Biochemist: How does a nanobody grip a site where greasy side chains lie among glutamines and arginines? It has to cover the nonpolar patches without stranding polar groups away from water. Our target is a CENP-V/GFA domain-containing protein from Gammaproteobacteria.

Target: MDTDTRYPLKGSCNCGDIRYEVTAPFVAQIACHCMQCQKHTQSAFSLVGALRAGDFTITAGTPAKWTKTADSGNRIDCYFCARCGNRIYHHNPQQPQLIRLKLGTLEDNRVINPAMHIWTECKQPWYQIPEGVPSYPQQPPAKS

Starting nanobody: EVQLVESGGGLVQAGGSLRLSCVASGIDFIGPEHAWYRQPPGNERDWVATIIGSVTLYADSVKGRFTVSRDNAKNTLYLQMNSLEPEDTATYYCWDRFGDIWGQGTLVTVSS

Predicted structure:
């Protein structure tokens, strides 16, 4: 229950050079099972928190950036710590009011509770999605 | 193939209302996140509204006037636009984050 959460939430990269605060509840928390997310985290899935840009502040350090281009032409700015490599957040400039925080960088892991799982067709077989939590497989394009 | 088809655009007087629809076809899926964008004539595409699960977000310029909603059974996204102003004139596009695809757009013209 988010009413018990004390703000600001604080987080950092592994080495501590990049630090940030989150001042309001996440809009959504998502577990992504796609193969790219598995490679980036070297784990079962990535945990992403969508939040309003005005609720996110870098309080120390300057993240490095690299940019990937999606098939649609959307550009995704990926921010990380240049010293330790830890991914911090992603930002699509065409959705300027949203930040996609890598939830594993939060100091308090008790606030992490994904409301949905996506790309579950790529889910590692040992992992069981909690009962009652929505899941969304990525489907191929429909039959003609 | 997956397609998004917007409809409901047209010519309307300032102060009026329109309801836009975006229907997904080609696959049976309902992604968790969708958005509306608009492109005013001769300008860049601007974000209008996003829906993630049950949470809605709006650009400041449309907050209080526009409402995004979704009917998952019909695979349809809606944008209710009230109190329209000439500055709202644009081609409106829906976007499905899950498939990373855009619709073809529907033109809204608001006359003064």
């Amino acid at each position: 229950m988010d009413t018990d959460t004390r703000y600001p939430l604080k987080g950092s990269c592994n080495c501590g050079d990049i630090r940030y605060e989150v001042t309001a509840p996440f809009v959504a928390q998502i577990a992504c099972h796609c193969m790219q997310c598995q490679k980036h985290t070297q784990s079962a899935f990535s945990l992403v928190g969508a939040l309003r840009a005005g609720d996110f502040t870098i309080t120390a350090g300057t993240p490095a950036k690299w940019t990937k281009t999606a098939d649609s032409g959307n550009r995704i700015d990926c921010y990380f710590c240049a010293r330790c490599g830890n991914r911090i957040y992603h930002h699509n400039p065409q959705q300027p009011q949203l930040i996609r925080l890598k939830l594993g960088t939060l100091e308090d892991n008790r606030v992490i509770n994904p409301a949905m799982h996506i790309w579950t067709e790529c889910k590692q077989p040992w992992y069981q999605i909690p009962e009652g939590v929505p899941s969304y497989p990525q489907q191929p394009p429909a039959k003609s | 193939e997956v397609q998004l088809v917007e409809s409901g655009g047209g010519l309307v007087q300032a102060g009026g209302s329109l309801r836009l629809s975006c229907v997904a076809s080609g696959i049976d899926f309902i992604g968790p996140e969708h958005a509306w964008y608009r492109q005013p004539p001769g300008n860049e595409r601007d974000w209008v509204a996003t829906i993630i699960g049950s949470v809605t977000l709006y650009a400041d310029s449309v907050k209080g006037r526009f409402t995004v909603s979704r009917d998952n059974a019909k695979n349809t996204l809606y944008l209710q636009m009230n109190s329209l102003e000439p500055e709202d004139t644009a081609t409106y596009y829906c976007w499905d984050r899950f498939g990373d695809i855009w619709g073809q757009g529907t033109l809204v013209t608001v006359s003064s």

Structural biologist: Every structure here, and every verdict on binding, comes from computation rather than measurement. Numbering is sequential along each chain, with no antibody scheme. At the start, the binder's E33 forms a salt bridge with target R100, its CDR2 loop covers target V27, and its D100 hydrogen-bonds to target S72 and N74.

Biochemist: Trial 1 changes G to Y at position 99, in CDR3. What happens?

Structural biologist: Computed binding holds about level, so the starting design remains the baseline, our running best. Glycine has no steady partner, and tyrosine only grazes target Q138 and Q139.

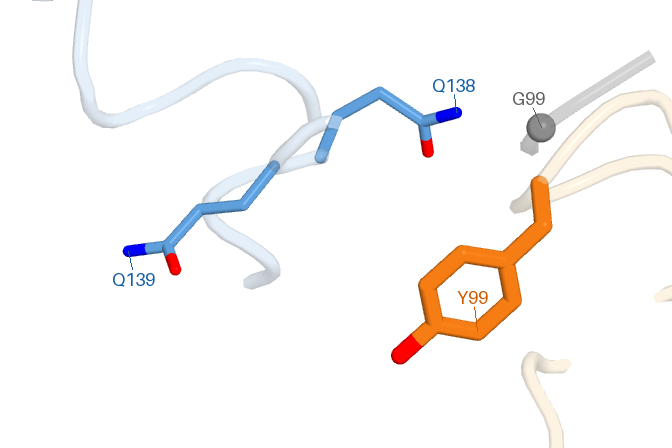
G to Y at position 99 near target Q138 and Q139, with the old side chain gray, the new one orange and target residues blue. These views use one predicted model apiece and draw its polar contacts as dashes; the text counts only contacts that most of the models share.

Biochemist: Trial 2 combines G to L at position 53, in CDR2, with F to V at position 98, in CDR3.

Structural biologist: This is a better predicted binder and becomes the baseline. Glycine only brushes target M116, whereas leucine rests against A28 and M116. Phenylalanine lies against target P137 and Q138; valine keeps Q138 and trades P137 for I118 and W119. Both changes plausibly improve the nonpolar fit, but neither can take sole credit.

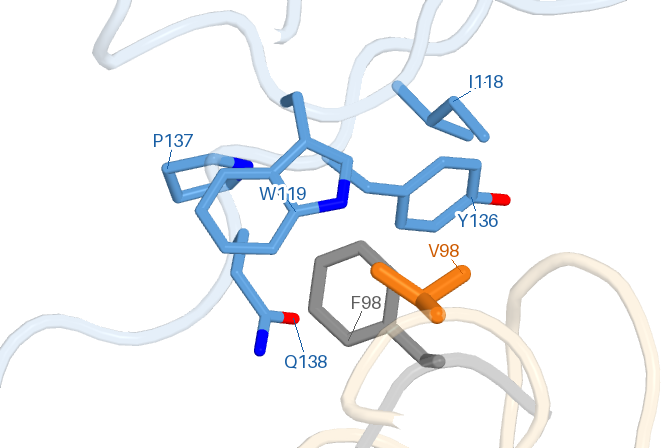
F to V at position 98, with target I118, W119, P137 and Q138.

Biochemist: Trial 3 makes two CDR2 changes, T to L at position 50 and L to G at position 57.

Structural biologist: Computed binding goes down sharply, and the baseline stays. In it, binder T50 hydrogen-bonds to target Q95, and binder L57 leans on target R52 and L98. The variant cannot be placed reliably, so its contacts are unknown. Leucine lacks threonine's hydroxyl and glycine has no side chain, so either loss could matter.

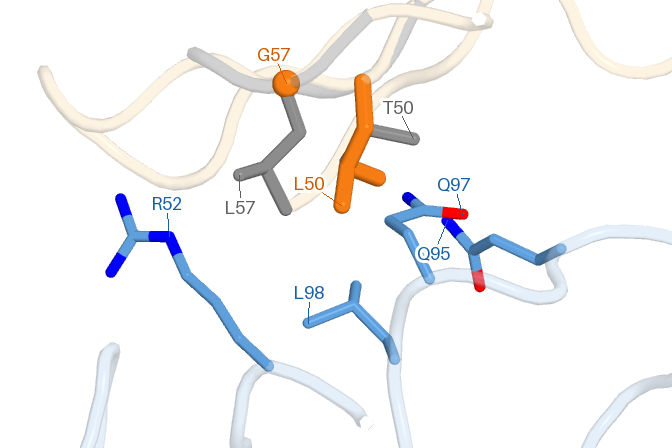
T to L at position 50 and L to G at position 57, laid onto the earlier design's pose beside target R52, Q95, Q97 and L98.

Biochemist: What about trial 4, D to S at position 100, in CDR3?

Structural biologist: It is predicted to be harmful and is dropped. Aspartate hydrogen-bonds to target S72 and N74, while the serine variant has no trustworthy placement. I infer that a shorter, neutral side chain cannot stand in for the carboxylate.

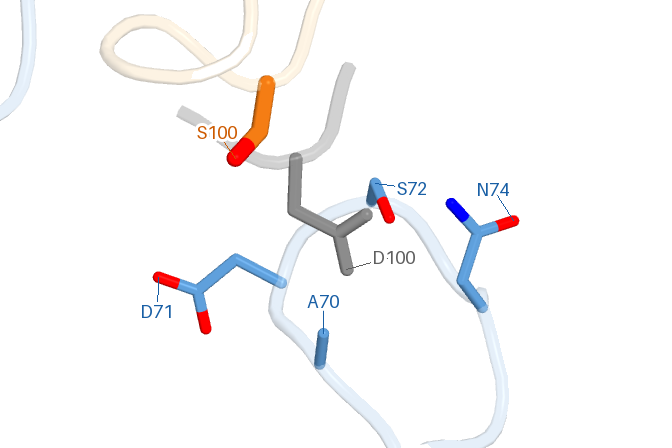
D to S at position 100, with target A70, D71, S72 and N74.

Biochemist: Trial 5 changes G to P at position 31 and P to Y at position 32, both in CDR1.

Structural biologist: It outperforms the baseline in silico by a wide margin, and both changes carry forward. The old glycine skims target M116 and Y136, and the old proline skims M116. Now binder P31 sits against target Y136, and binder Y32 against target I30 and M116. The binder's own I30 also gains target Y136, although its L53 loses target M116 and its L57 loses target R52. The two rings probably cover this nonpolar surface more fully, and moving the proline may reshape the loop, but their contributions cannot be separated.

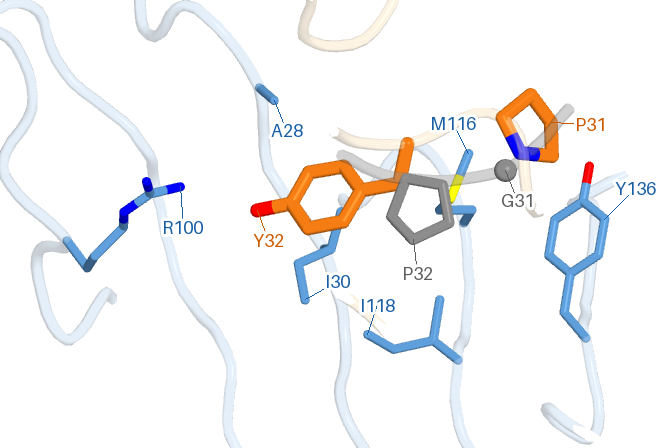
G to P at position 31 and P to Y at position 32, with target I30, M116 and Y136.

Biochemist: Trial 6 pairs I to T at position 52, in CDR2, with D to L at position 100.

Structural biologist: That is a far poorer predicted binder, so neither is kept. In the baseline, binder I52 covers target V27 and A28, and binder D100 bonds to target S72 and N74. The variant's placement is uncertain. Putting a polar group by a greasy patch and a greasy group by polar partners could each be costly.

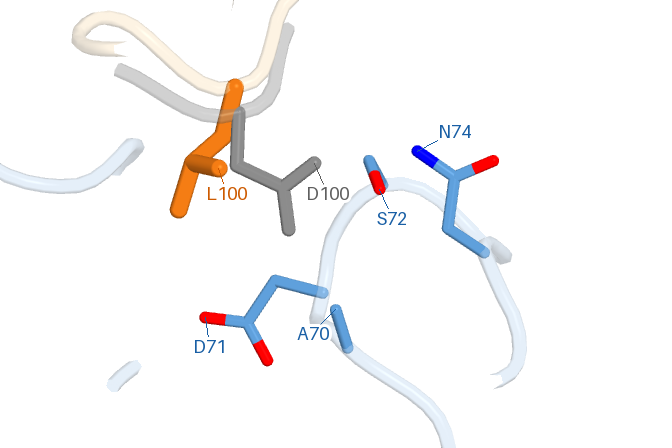
D to L at position 100, with target A70, D71, S72 and N74.

Biochemist: And trial 7, I to N at position 30, in CDR1?

Structural biologist: Computed binding goes down, leaving the baseline in place. Asparagine still meets target Y136, as isoleucine does, while binder I52 loses target A28. A polar amide is presumably a poorer partner for that aromatic ring than a hydrocarbon is.

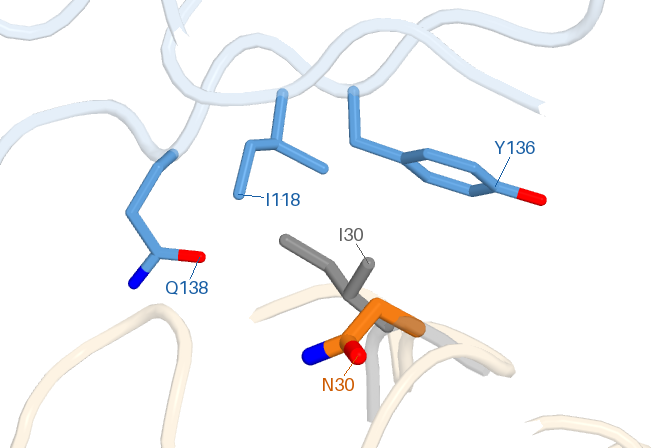
I to N at position 30, with target I118, Y136 and Q138.

Biochemist: Trial 8 combines I to N at position 30 with H to L at position 34, also in CDR1.

Structural biologist: The pair underperforms badly in silico and is discarded. Binder N30 keeps target Y136, and neither residue at position 34 has a steady target contact. Binder I52 and L53 both lose target A28, and binder D100 loses its bond to target N74, though binder L57 regains target R52. The drop exceeds that with asparagine alone, so H34 may help position the binding loops indirectly.

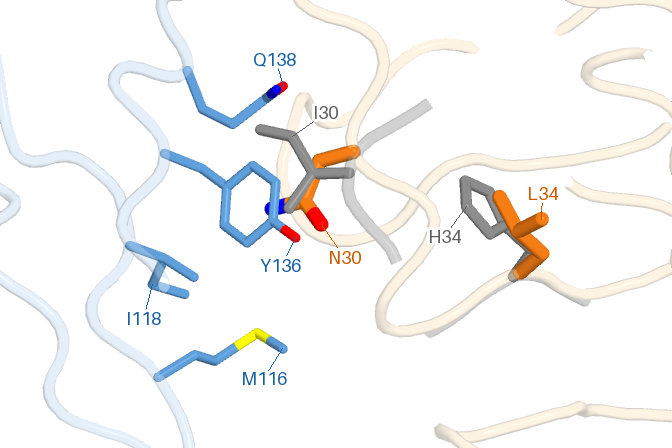
I to N at position 30 and H to L at position 34, with target M116, I118, Y136 and Q138.

Biochemist: Trial 9 changes R to Y at position 97, in CDR3.

Structural biologist: The change is predicted to be helpful and joins the baseline. The binder's arginine lies against target R100, putting two positive charges together. Tyrosine keeps the contact without the charge, which probably relieves repulsion, and aromatic rings suit arginine well. Binder Y32 also gains target A28, and binder L57 regains target R52.

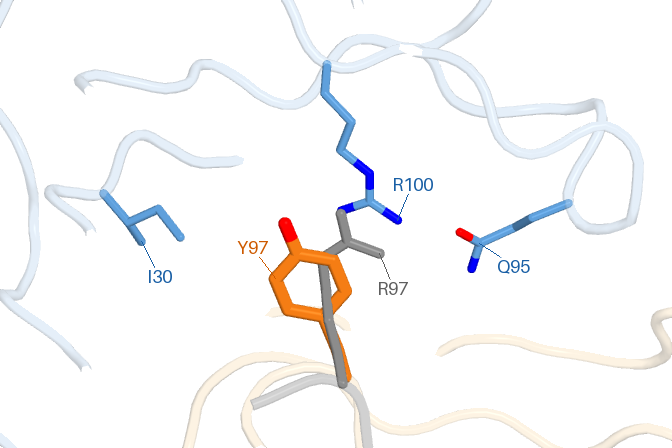
R to Y at position 97, with target I30, Q95 and R100.

Biochemist: Trial 10 brings together I to N at position 30 and G to Y at position 99.

Structural biologist: It is a poorer predicted binder and is not kept. Binder I30 contacts target Y136 and Q138, whereas asparagine only just reaches Q138. Tyrosine meets target Q138 more fully than glycine, and binder W102 gains a hydrogen bond to the backbone of target S72. The earlier single changes point to asparagine as the likelier cause.

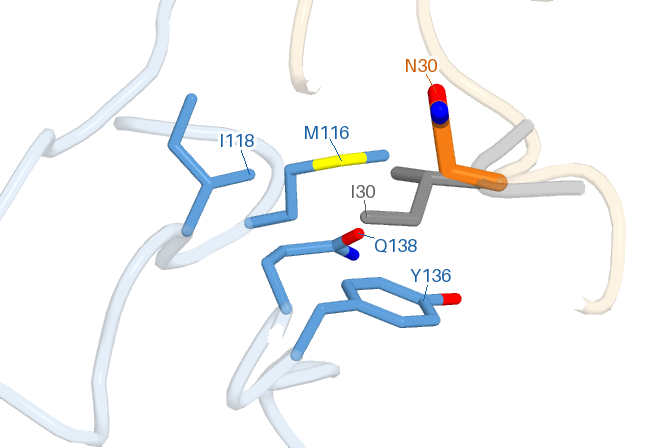
I to N at position 30, with target M116, I118, Y136 and Q138.

Biochemist: How does trial 11 fare, with V to S at position 55, in CDR2, and G to Y at position 99?

Structural biologist: The pair is predicted to be harmless, with no clear gain, so the baseline stands. Valine's contact with target V27 dwindles with serine, while tyrosine firms up the one with target Q138. Both effects may be small, or they may cancel.

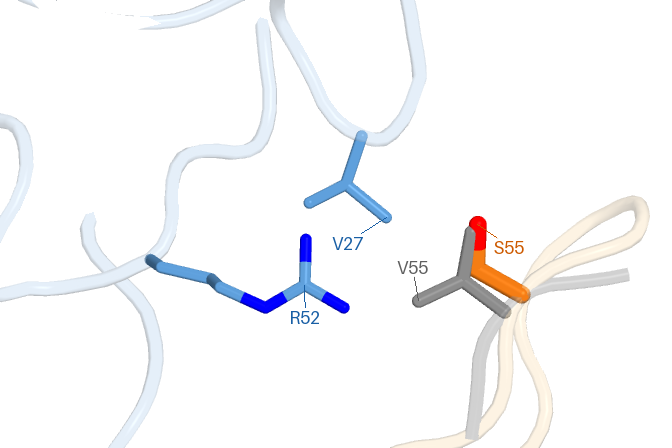
V to S at position 55, with target V27 and R52.

Biochemist: Trial 12 changes D to G at position 28 and F to L at position 29, in CDR1.

Structural biologist: Computed binding hardly moves, and the baseline stays. Neither position steadily touches the target before or after, which probably explains the tolerance.

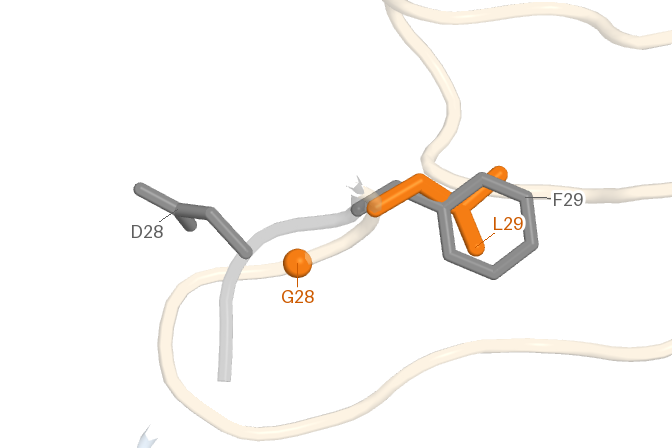
D to G at position 28 and F to L at position 29, with no target residue close enough to draw.

Biochemist: Trial 13 combines F to L at position 29 with V to S at position 55.

Structural biologist: It roughly matches the baseline in silico and is not adopted. Position 29 still has no steady partner, and serine again loosens the contact with target V27. Binder V2 gains target Q139, and binder L57 gains target Q97. The valine at position 55 appears dispensable.

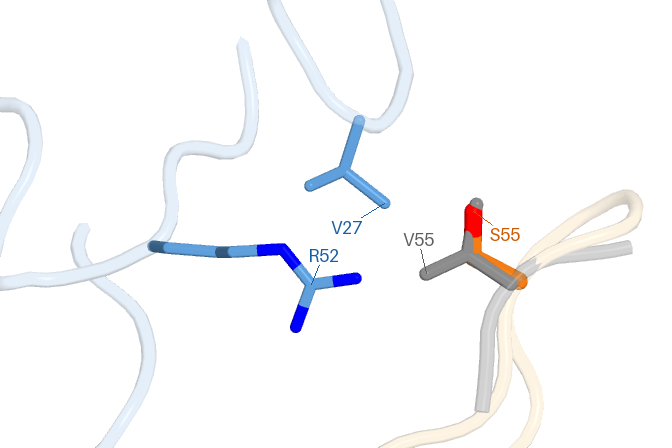
V to S at position 55, beside target V27 and R52.

Biochemist: Trial 14 changes L to F at position 57 and D to V at position 100.

Structural biologist: This underperforms in silico, so the baseline holds. Phenylalanine keeps leucine's partners, target R52 and L98. Valine meets target D71 and W119 but cannot make aspartate's bonds to S72 and N74. Elsewhere, binder I52 trades target A28 for L98, and binder W47 and W95 gain target Q94 and S72, respectively. Lost hydrogen bonds would fit all three replacements at position 100, though phenylalanine may contribute.

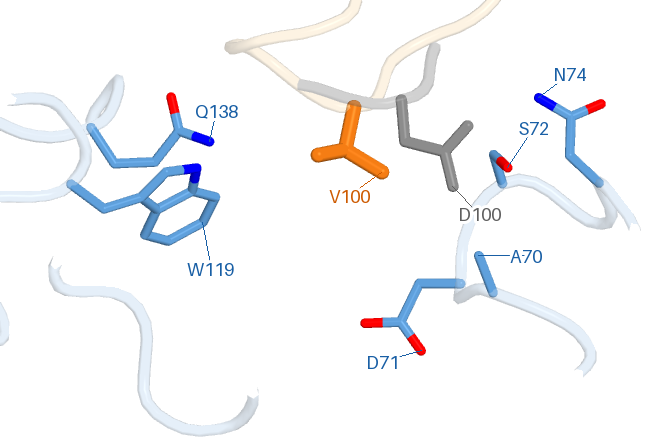
D to V at position 100, with target D71, S72, N74 and W119.

Biochemist: Trial 15 makes G to Y at position 99 alone, on the current baseline.

Structural biologist: Computed binding is about the same, and glycine stays. A glancing touch on target Q138 becomes a fuller contact, apparently worth little. That strengthens the case against asparagine in trial 10.

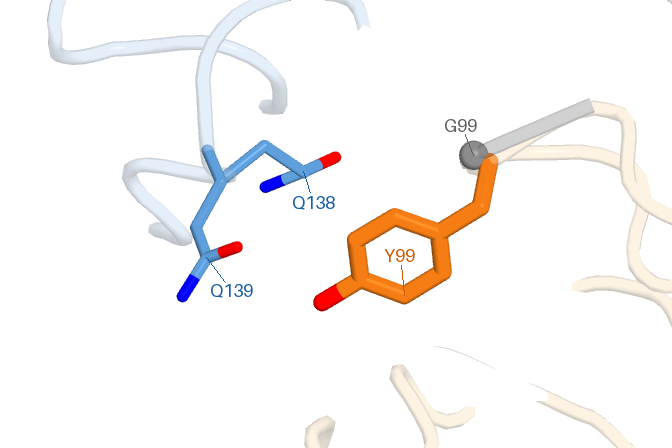
G to Y at position 99, with target Q138 and Q139.

Biochemist: Trial 16 pairs P to Y at position 31 with V to N at position 98.

Structural biologist: Together they are predicted to be very harmful, and both are dropped. Tyrosine keeps proline's contact with target Y136 and adds P140. Valine nestles against target I118 and Q138, with a backbone hydrogen bond to W119; asparagine instead bonds only to the Q138 backbone. Binder I30 loses target Y136, binder I52 trades target A28 for L98, and binder W102 gains target S72. Lost nonpolar contact or a less rigid CDR1 could be responsible.

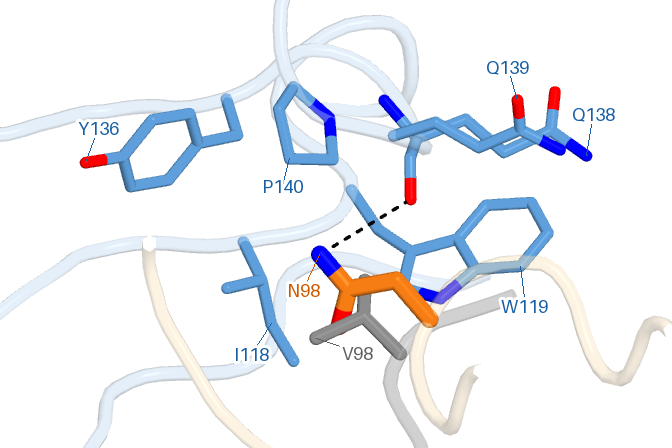
V to N at position 98, with target I118, W119 and Q138.

Biochemist: Which design comes out best overall?

Structural biologist: The baseline from trial 9, a far better predicted binder than the start, with a confidently modelled interface. Its new residues are P31, Y32, L53, Y97 and V98.

Final nanobody: EVQLVESGGGLVQAGGSLRLSCVASGIDFIPYEHAWYRQPPGNERDWVATIILSVTLYADSVKGRFTVSRDNAKNTLYLQMNSLEPEDTATYYCWDYVGDIWGQGTLVTVSS

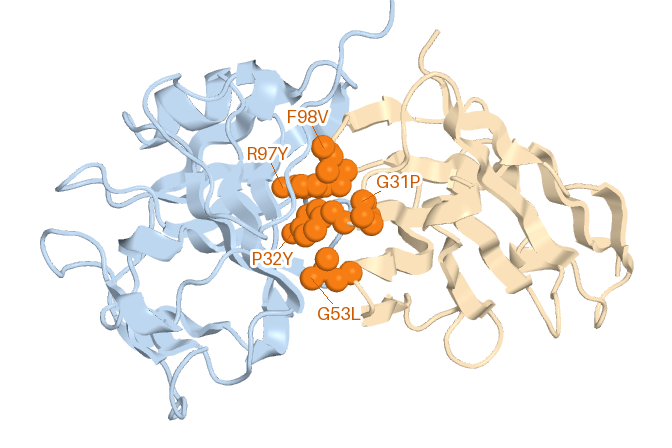
The whole final complex, with the target pale blue, the binder pale orange and side chains that differ from the start as orange spheres.

Biochemist: So what does this target want from a binder?

Structural biologist: The predictions favor nonpolar and aromatic cover. Binder I30 and P31 meet target Y136, binder Y32 spans target A28, I30 and M116, and binder V98 meets target I118. In CDR2, binder I52, L53 and L57 cover target V27, A28, R52 and L98. Apart from position 30, that evidence comes from paired changes.

They also favor matched polar groups: aspartate at binder position 100 for target S72 and N74, and a neutral aromatic at position 97 beside target R100. Binder E33 keeps its salt bridge to that arginine and, like binder T50, bonds to target Q95, though neither is tested alone.

Binder positions 28, 29, 55 and 99 tolerate the changes tried. The predictions argue against a positive charge facing target R100, replacing binder D100, or making binder position 30 polar. Less directly, they disfavor polar residues at binder positions 52 and 98, and leucine in place of its H34.